# A minibinder against a cupin domain

The surface covered by this binder is built from β-strands and their connecting loops, and it is rich in tryptophan, tyrosine, phenylalanine and histidine. It belongs to a cupin domain-containing protein from Desulfovibrionaceae. All structures and outcomes here come from computational prediction, and none has been measured in an assay.

Target sequence: MRQDERNTDVGDRVVFENDEFRIWSIHVPPGGWLHFHRHTRPYYWTVLTEGKARSYHHDGSVWDTQYTVGDTKYLKDLSEDNVFIHDVLNTGDTTLIFSTVELFRQPK

Starting binder, 64 residues: MTPYEQILRLLDAADRGEAPANWPAQVGFLALELSEEEQRRLREAIDRRERRRGERPRSGLAPV

Folding the sequences together gives this model.
């Protein structure tokens, strides 16, 4: 049973929200660590700084990523029945800054 | 048995080829229940496991 609502917090601070989407600001200083969390909504992110990170994904994979400013990825097939769980450790010496947009499927 | 101990058992079973097919997802859900310190220990355990198995992290653009 999935019950920890804090574990669905995608980032540091919600900077905008309406009925259609929610935008997070995410800052990960050197050595900083976004702990394991759950995505249950389609979302995309854009990195605003360069840097590198190591991530563990719930499919068992481990990733080392070099981010370049403007890198963007969209994850569209997420729902409460098809979640994505991972963490992100900043392994570089820069602060990683992301803008992450969660998409709501339907206005309320 | 704590969520952390359950994770270690799943990792061990996976090394033996005895874990359920969805064991990585089970680890993911259990990891959400871990304290920060337990998550740190988990990362260390995963790193040791990967070195033992000769596996290397994937390169590419991982999601955030």
């Amino acid at each position: 049973m999935r019950q920890d609502e804090r574990n669905t917090d995608v980032g540091d601070r919600v900077v905008f929200e309406n009925d259609e989407f929610r935008i997070w600001s995410i800052h990960v200083p050197p050595g900083g660590w976004l702990h394991f969390h759950r995505h249950t909504r389609p979302y995309y992110w854009t990195v605003l700084t360069e840097g590198k990170a190591r991530s563990y994904h719930h499919d068992g994979s481990v990733w080392d990523t070099q981010y370049t400013v403007g890198d963007t990825k969209y994850l569209k097939d997420l729902s409460e029945d098809n979640v994505f769980i991972h963490d992100v450790l900043n392994t570089g010496d820069t602060t990683l800054i992301f803008s992450t947009v969660e998409l709501f499927r339907q206005p309320k | 048995m704590t969520p952390y101990e359950q994770i270690l058992r799943l990792l061990d079973a996976a090394d033996r080829g005895e874990a359920p097919a969805n064991w990585p997802a089970q680890v993911g859900f259990l990891a959400l229940e871990l304290s920060e310190e337990e998550q740190r220990r988990l990362r260390e355990a995963i790193d040791r496991r990967e070195r033992r198995r000769g596996e290397r992290p994937r390169s590419g653009l991982a999601p955030v």

The binder's second helix lies near target Phe36 and Ile85, and its third crosses target Trp33 and Tyr56. Its C-terminal tail runs alongside the target strand from Ser61 to Thr65. Each step alters the parent sequence, the best design so far. Substituted residues are always the binder's, and the partners they contact are the target's.

## 1. Arg43Leu and Leu61Tyr

Arg43, in the third helix, lies against Trp33, Tyr56 and Leu89 and forms a salt bridge with Asp87. Leu61, in the tail, touches Trp45, Tyr67 and Asp71. The pair ranks worse and is set aside. No reliable binding mode emerges, and either the lost charge or the added bulk could be responsible.

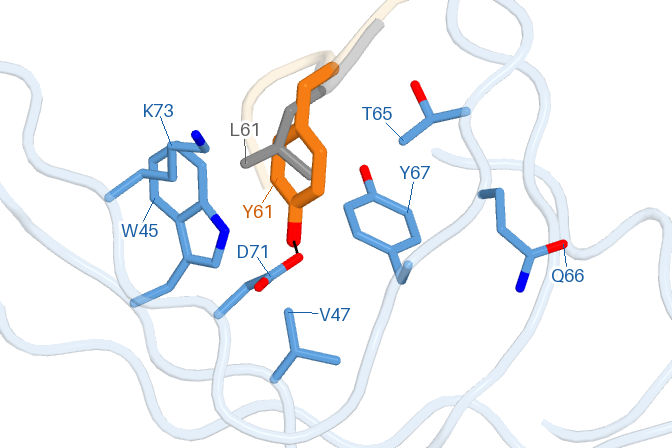
Leu61Tyr near target Trp45, Tyr67 and Asp71, with the old side chain gray, the new one orange and target residues blue. The close-ups each come from a single predicted structure, whose polar contacts are dashed; the text counts only contacts that most of the models share.

## 2. Arg43Met

Here the arginine facing Trp33 and Asp87 is replaced alone. The change is predicted to diminish binding and is dropped. Methionine reaches Trp33, Phe36 and Tyr56, but the salt bridge disappears, as does the hydrogen bond from binder Asp47 to Tyr56. Nonpolar contact alone seems a poor fit for this partly polar site.

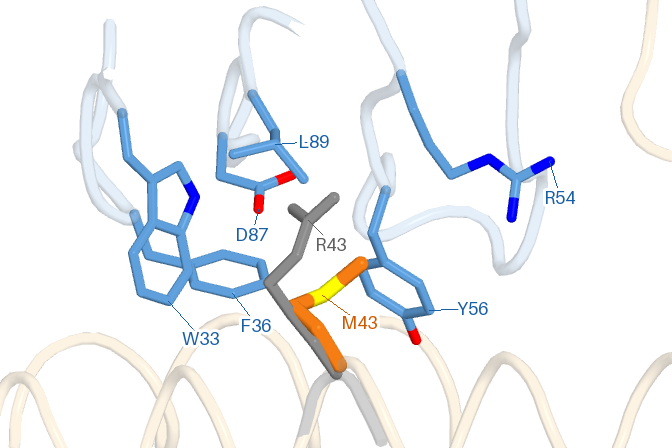
Arg43Met among target Trp33, Phe36, Tyr56 and Asp87.

## 3. Phe29Glu

Phe29, in the second helix, rests against Val83 and Ile85. Glutamate is predicted to be neutral, so the parent stays. It keeps the Ile85 contact and forms a salt bridge with Arg38, which may offset the loss of the ring and of binder Leu42's contact with Phe36.

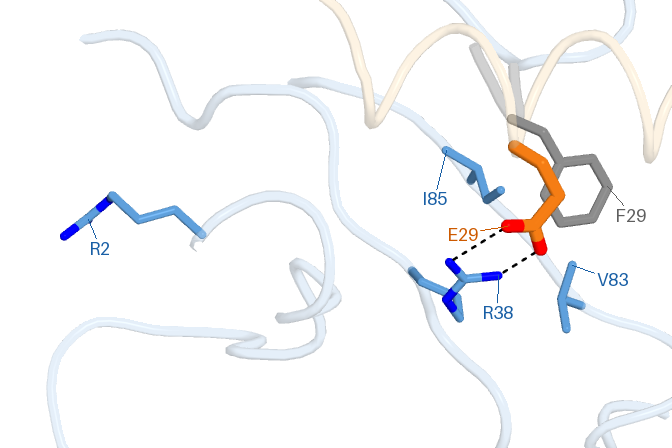
Phe29Glu beside target Arg38, Val83 and Ile85.

## 4. Gly60Leu

The backbone of binder Gly60, in the tail, hydrogen-bonds to Thr65. Leucine is strongly disfavored by the calculation and is discarded. The binder can no longer be placed with confidence, perhaps because the tail needs a backbone shape or a close approach that glycine allows.

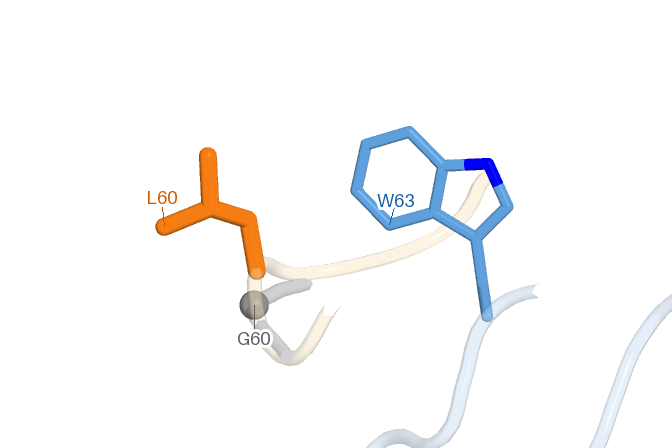
Gly60Leu next to target Trp63.

## 5. Ile46Leu

Ile46, in the third helix, leans on Tyr56. Its isomer leucine ranks worse and is not kept. Leucine touches the same ring, so the contacts do not explain the difference.

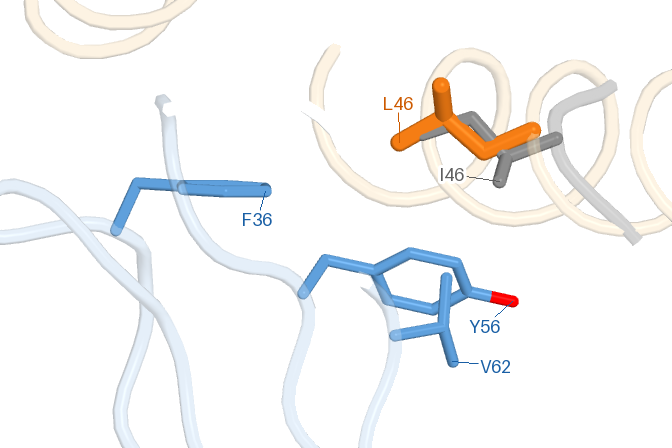
Ile46Leu with target Phe36, Tyr56 and Val62.

## 6. Gln39Met and Arg58Tyr

Gln39, in the third helix, contacts Trp33 and hydrogen-bonds to the backbone of Phe36. Arg58, in the tail, touches Ser61 and Trp63 while its backbone pairs with Val62 and Asp64. Together the substitutions are predicted to be highly deleterious and are rejected. The modelled complex is too uncertain to read. Methionine cannot replace the amide's hydrogen bond, but the tyrosine may matter as much.

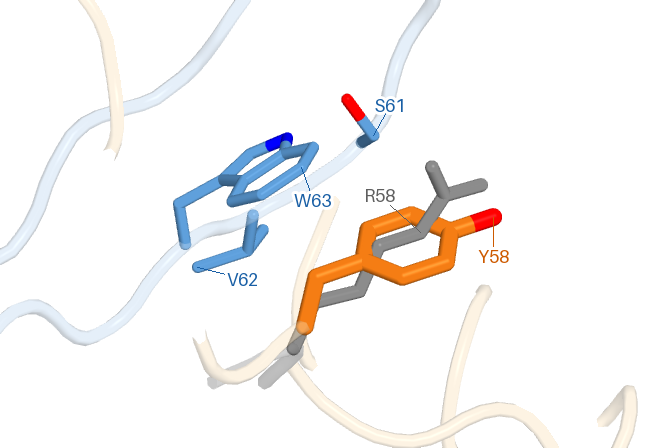
Arg58Tyr along target Ser61, Val62 and Trp63.

## 7. Arg58Lys and Leu61Ile

Both substitutions are conservative, one at the arginine beside Trp63 and one at the leucine against Trp45 and Tyr67. They are predicted to boost binding greatly, and the variant becomes the parent sequence.

Both residues keep their partners, including the backbone hydrogen bond from position 61 to Lys73. Elsewhere, binder Trp23 gains Asp59 and binder Phe29 gains Arg38, while binder Ala25 loses its backbone bond to His58. The β-branched isoleucine may suit an extended tail, although this step cannot divide the credit.

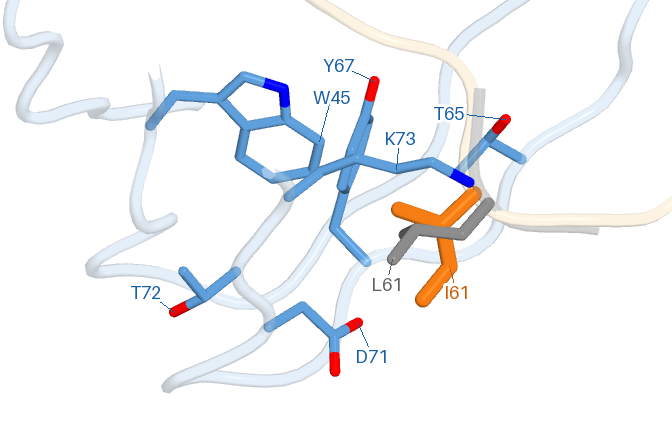
Leu61Ile among target Trp45, Tyr67, Asp71 and Lys73.

## 8. Ala25Tyr and Ile46Leu

Ala25, in the second helix, now touches Val83, and Ile46 still meets Tyr56. The combination ranks far worse and is abandoned. Tyr25 contacts His58 and Asp59 and restores the backbone bond, but binder Trp23, Phe29 and Leu32 lose Asp59, Arg38 and Phe36, respectively. The large ring may shift the helix, though Leu46 was already unfavorable alone.

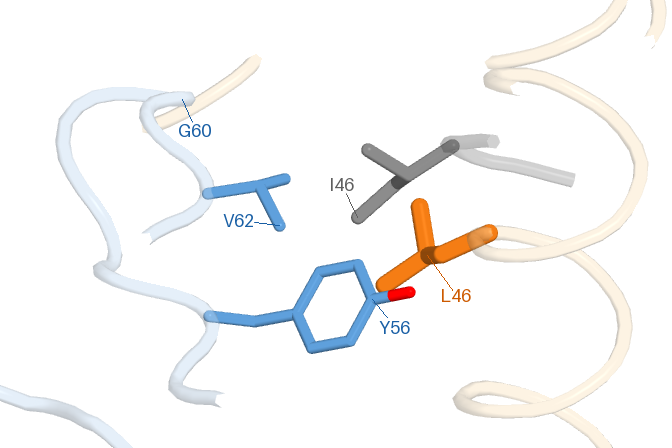
Ile46Leu near target Tyr56, Gly60 and Val62.

## 9. Lys58Arg and Gly60Leu

Binder Lys58 and Gly60 hold the tail to Val62, Asp64 and Thr65 through their backbones. Replacing both is predicted to diminish binding sharply, so the parent stands. Again no dependable arrangement is found. Leucine is the likelier cause, since it had this effect alone in step 4.

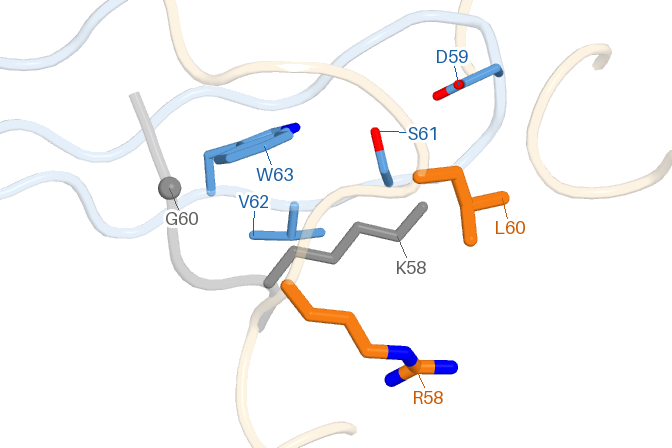
Lys58Arg and Gly60Leu beside target Ser61, Val62 and Trp63.

## 10. Ile46Tyr

The isoleucine against Tyr56 now becomes aromatic. The calculation favors this substitution, and it is carried forward.

Tyrosine keeps Tyr56, extends to target Gly60 and Val62, and hydrogen-bonds to the backbone of His57. Binder Val27 gains His58 and binder Arg49 bonds to the backbone of target Gly60, although Arg43 loses its salt bridge. A long ring with a polar tip apparently reaches surface that isoleucine and leucine leave unused.

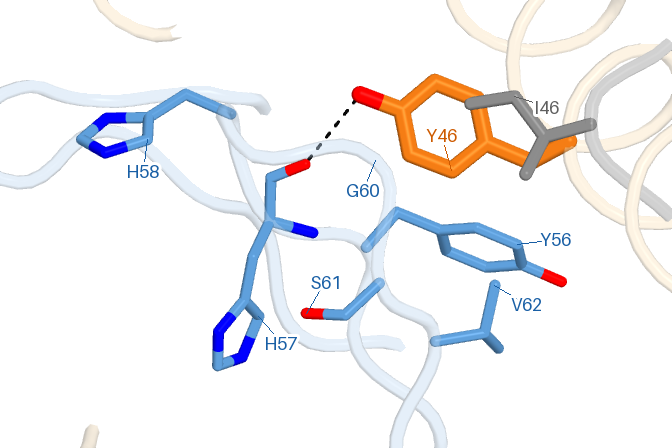
Ile46Tyr with target Tyr56, His57, Gly60 and Val62.

## 11. Glu50Asp and Ala62Pro

Glu50, in the third helix, touches Val62. Ala62, in the tail, contacts Trp63 and makes backbone hydrogen bonds to Thr65 and Tyr67. The pair ranks about level with the parent and is not adopted. The shorter aspartate only grazes Val62. Proline, which has no backbone NH, loses those hydrogen bonds but adds contact with His57, and binder Gly60 pairs with Asp64. Gains and losses may cancel.

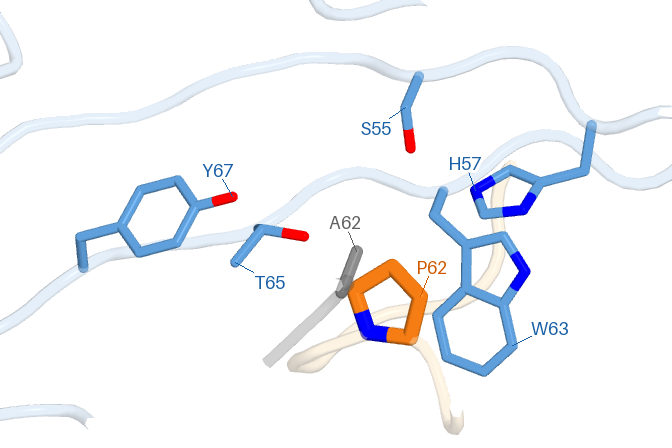
Ala62Pro near target His57, Trp63, Thr65 and Tyr67.

## 12. Lys58Arg

The lysine beside Ser61 and Trp63 reverts to arginine on its own. The predicted effect is neutral, and lysine stays. The contacts, including backbone pairing with Val62 and Asp64, are unchanged. Either basic residue appears to serve, which points to Leu61Ile as the main source of the gain in step 7.

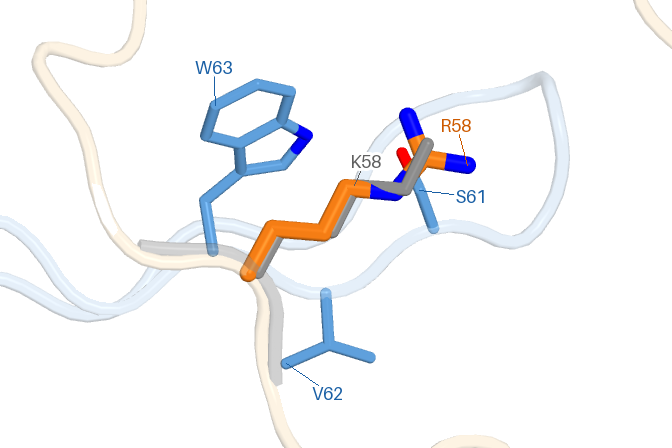
Lys58Arg alongside target Ser61, Val62 and Trp63.

## 13. Leu32Lys and Arg40Met

Leu32, in the second helix, nestles among Phe36, His37, Arg38 and Ile85, while Arg40, in the third, lies against Trp33. The calculation strongly disfavors the pair, which is dropped. Methionine retains Trp33, but lysine merely brushes Arg38, and binder Phe29 loses Arg38 and Ile85. A positive charge plausibly fits badly in a hydrophobic patch beside an arginine, though neither substitution is tested alone.

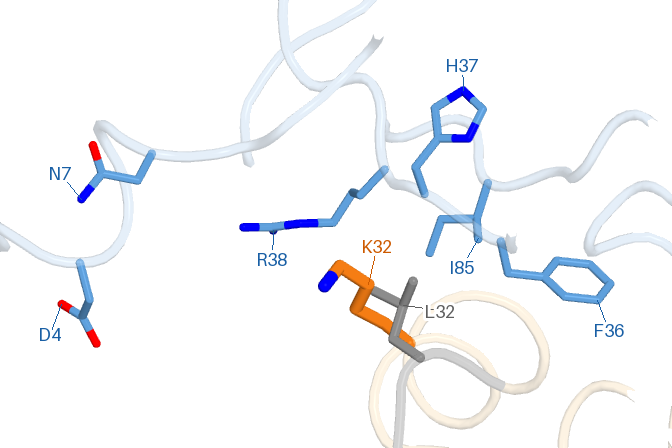
Leu32Lys near target Phe36, His37, Arg38 and Ile85.

## 14. Arg49Leu and Pro57Leu

Arg49, in the third helix, hydrogen-bonds to the backbone of target Gly60, and Pro57, in the tail, touches Val62 and Asp64. This variant is predicted to be deleterious and is not retained. Leu57 keeps proline's partners, whereas Leu49 makes no lasting contact. The cost could lie in the missing hydrogen bond or in a more flexible tail.

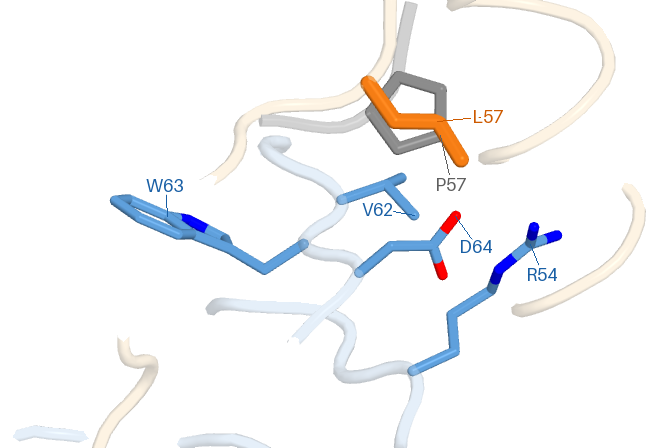
Pro57Leu beside target Val62, Trp63 and Asp64.

## 15. Arg43His and Lys58Arg

Arg43 now touches Trp33, Tyr56 and Leu89 without its salt bridge, and Lys58 lies beside Ser61 and Trp63. The double substitution ranks better and becomes the parent sequence.

Histidine stays against Trp33 and Tyr56 and hydrogen-bonds to Asp87. Arg58 preserves the backbone pairing and the Trp63 contact. Because Lys58Arg alone was neutral, histidine probably supplies the gain. It offers both a ring for the aromatic neighbors and a polar group for the aspartate, which leucine and methionine lack.

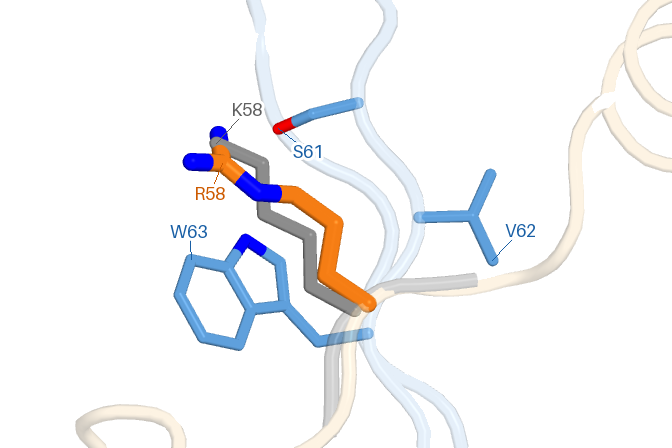
Lys58Arg against target Ser61, Val62 and Trp63.

## 16. Leu32Tyr and Leu34Val

Leu32 contacts Asn7, Phe36, His37 and Ile85, whereas Leu34, in the following loop, has no stable partner. The pair is predicted to diminish binding greatly and is rejected. Tyrosine reaches Arg6 and Arg38 and bonds to the backbone of Asn7, but leaves Ile85. Binder Arg40 also loses Trp33, and binder Ile61 loses Tyr67. The ring may unseat the binder, or Val34, still without a partner, may disturb its fold.

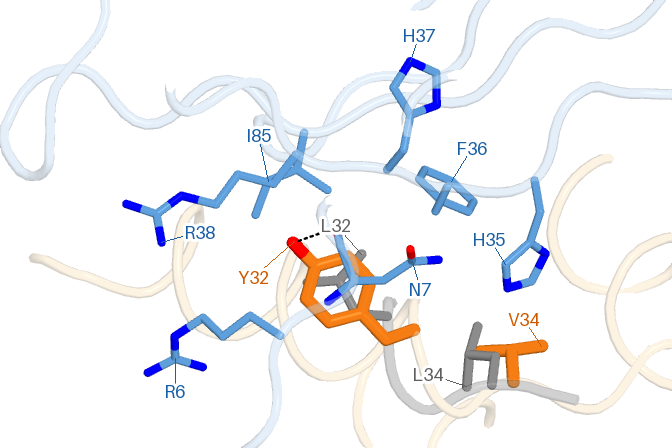
Leu32Tyr and Leu34Val near target Asn7, Phe36, Arg38 and Ile85.

## 17. Phe29Tyr

Phe29 lies against Arg38, Val83 and Ile85. Adding a hydroxyl leaves predicted binding essentially unchanged, so phenylalanine remains. Tyrosine keeps these partners and hydrogen-bonds to Arg38, and binder Ile61 gains contact with Lys73. The new bond may do little more than replace one to water.

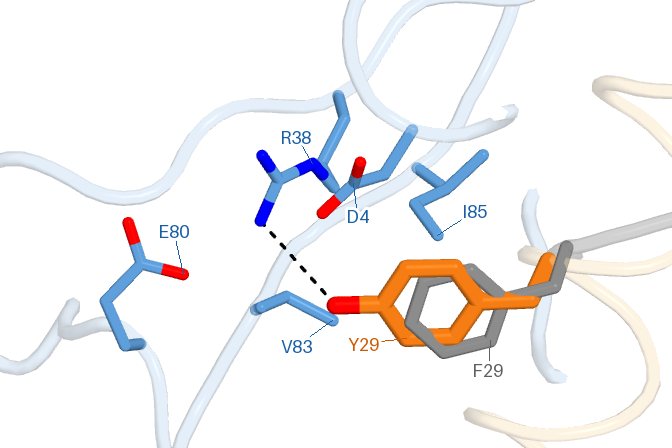
Phe29Tyr with target Arg38, Val83 and Ile85.

## 18. Glu33Gln and Ser35Val

Glu33, ending the second helix, just grazes Gln3, and Ser35, in the next loop, has no consistent target contact. The variant ranks far worse and is discarded. It yields no trustworthy complex, which such sparse contacts do not explain. One possibility is that serine caps the start of the third helix, as valine cannot.

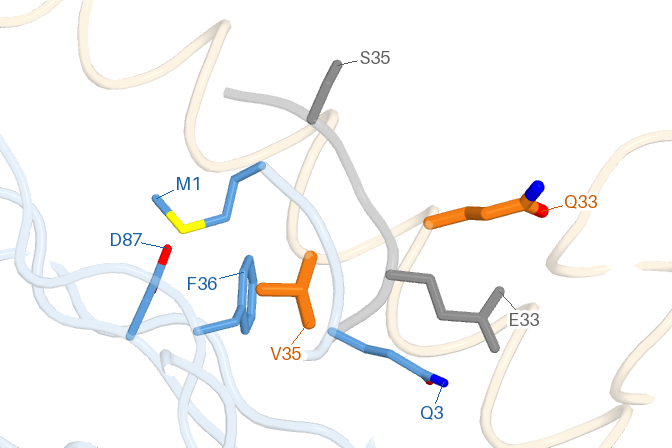
Ser35Val and Glu33Gln, superposed on the parent's pose, near target Gln3, Phe36 and Asp87.

## 19. Phe29Tyr and Arg40Gln

Phe29 again starts against Arg38, Val83 and Ile85, and Arg40 against Trp33. The calculation is indifferent to the pair, and the parent is kept. Tyrosine repeats its bond to Arg38, and glutamine maintains the Trp33 contact, suggesting that position 40 does not need a charge.

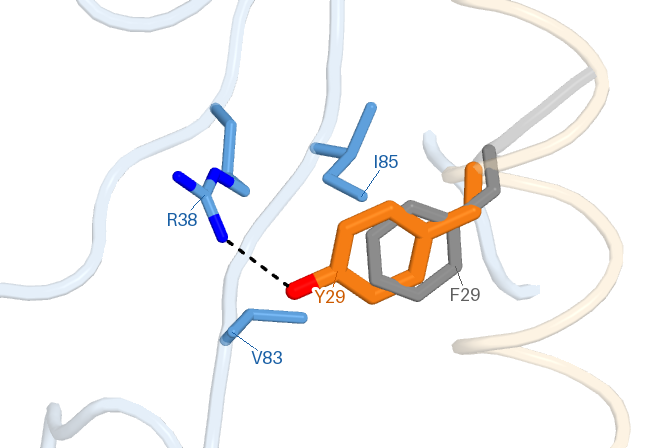
Phe29Tyr facing target Arg38, Val83 and Ile85.

## The resulting design

The best design comes from step 15. It carries Arg43His, Ile46Tyr and Leu61Ile, with position 58 back at arginine. It ranks far better than the start, and its interface is predicted with confidence.

Final binder: MTPYEQILRLLDAADRGEAPANWPAQVGFLALELSEEEQRRLHEAYDRRERRRGERPRSGIAPV

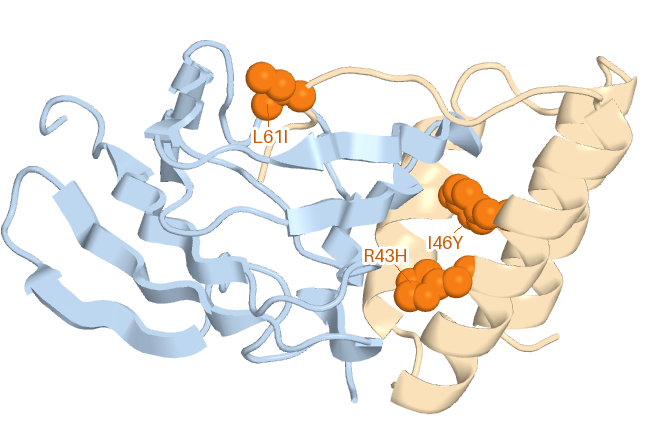
The final complex, with the target pale blue, the binder pale orange and the side chains that differ from the start as orange spheres.

## What this target wants

In the binder's third helix, the predictions favor rings that also hydrogen-bond: His43 against target Trp33, Tyr56 and Asp87, and Tyr46 reaching from target Tyr56 to the His57 backbone. Binder Gln39, Asp47 and Arg49 supply further polar links.

In the tail, they favor backbone pairing with the target strand, lysine or arginine at 58, glycine at 60, and isoleucine at 61 against target Trp45 and Tyr67. In the second helix, leucine at 32 remains the preferred partner for target Phe36 and Ile85. Binder position 29 accepts phenylalanine, tyrosine or glutamate, and position 40 accepts glutamine.

The predictions argue against methionine at binder position 43 and leucine at 46 or 60. With less certainty, since these were tried only in pairs, they also caution against tyrosine at 25, 32, 58 or 61, lysine at 32, losing the polar side chains at 39 or 49, and altering residues 33 to 35 between the helices.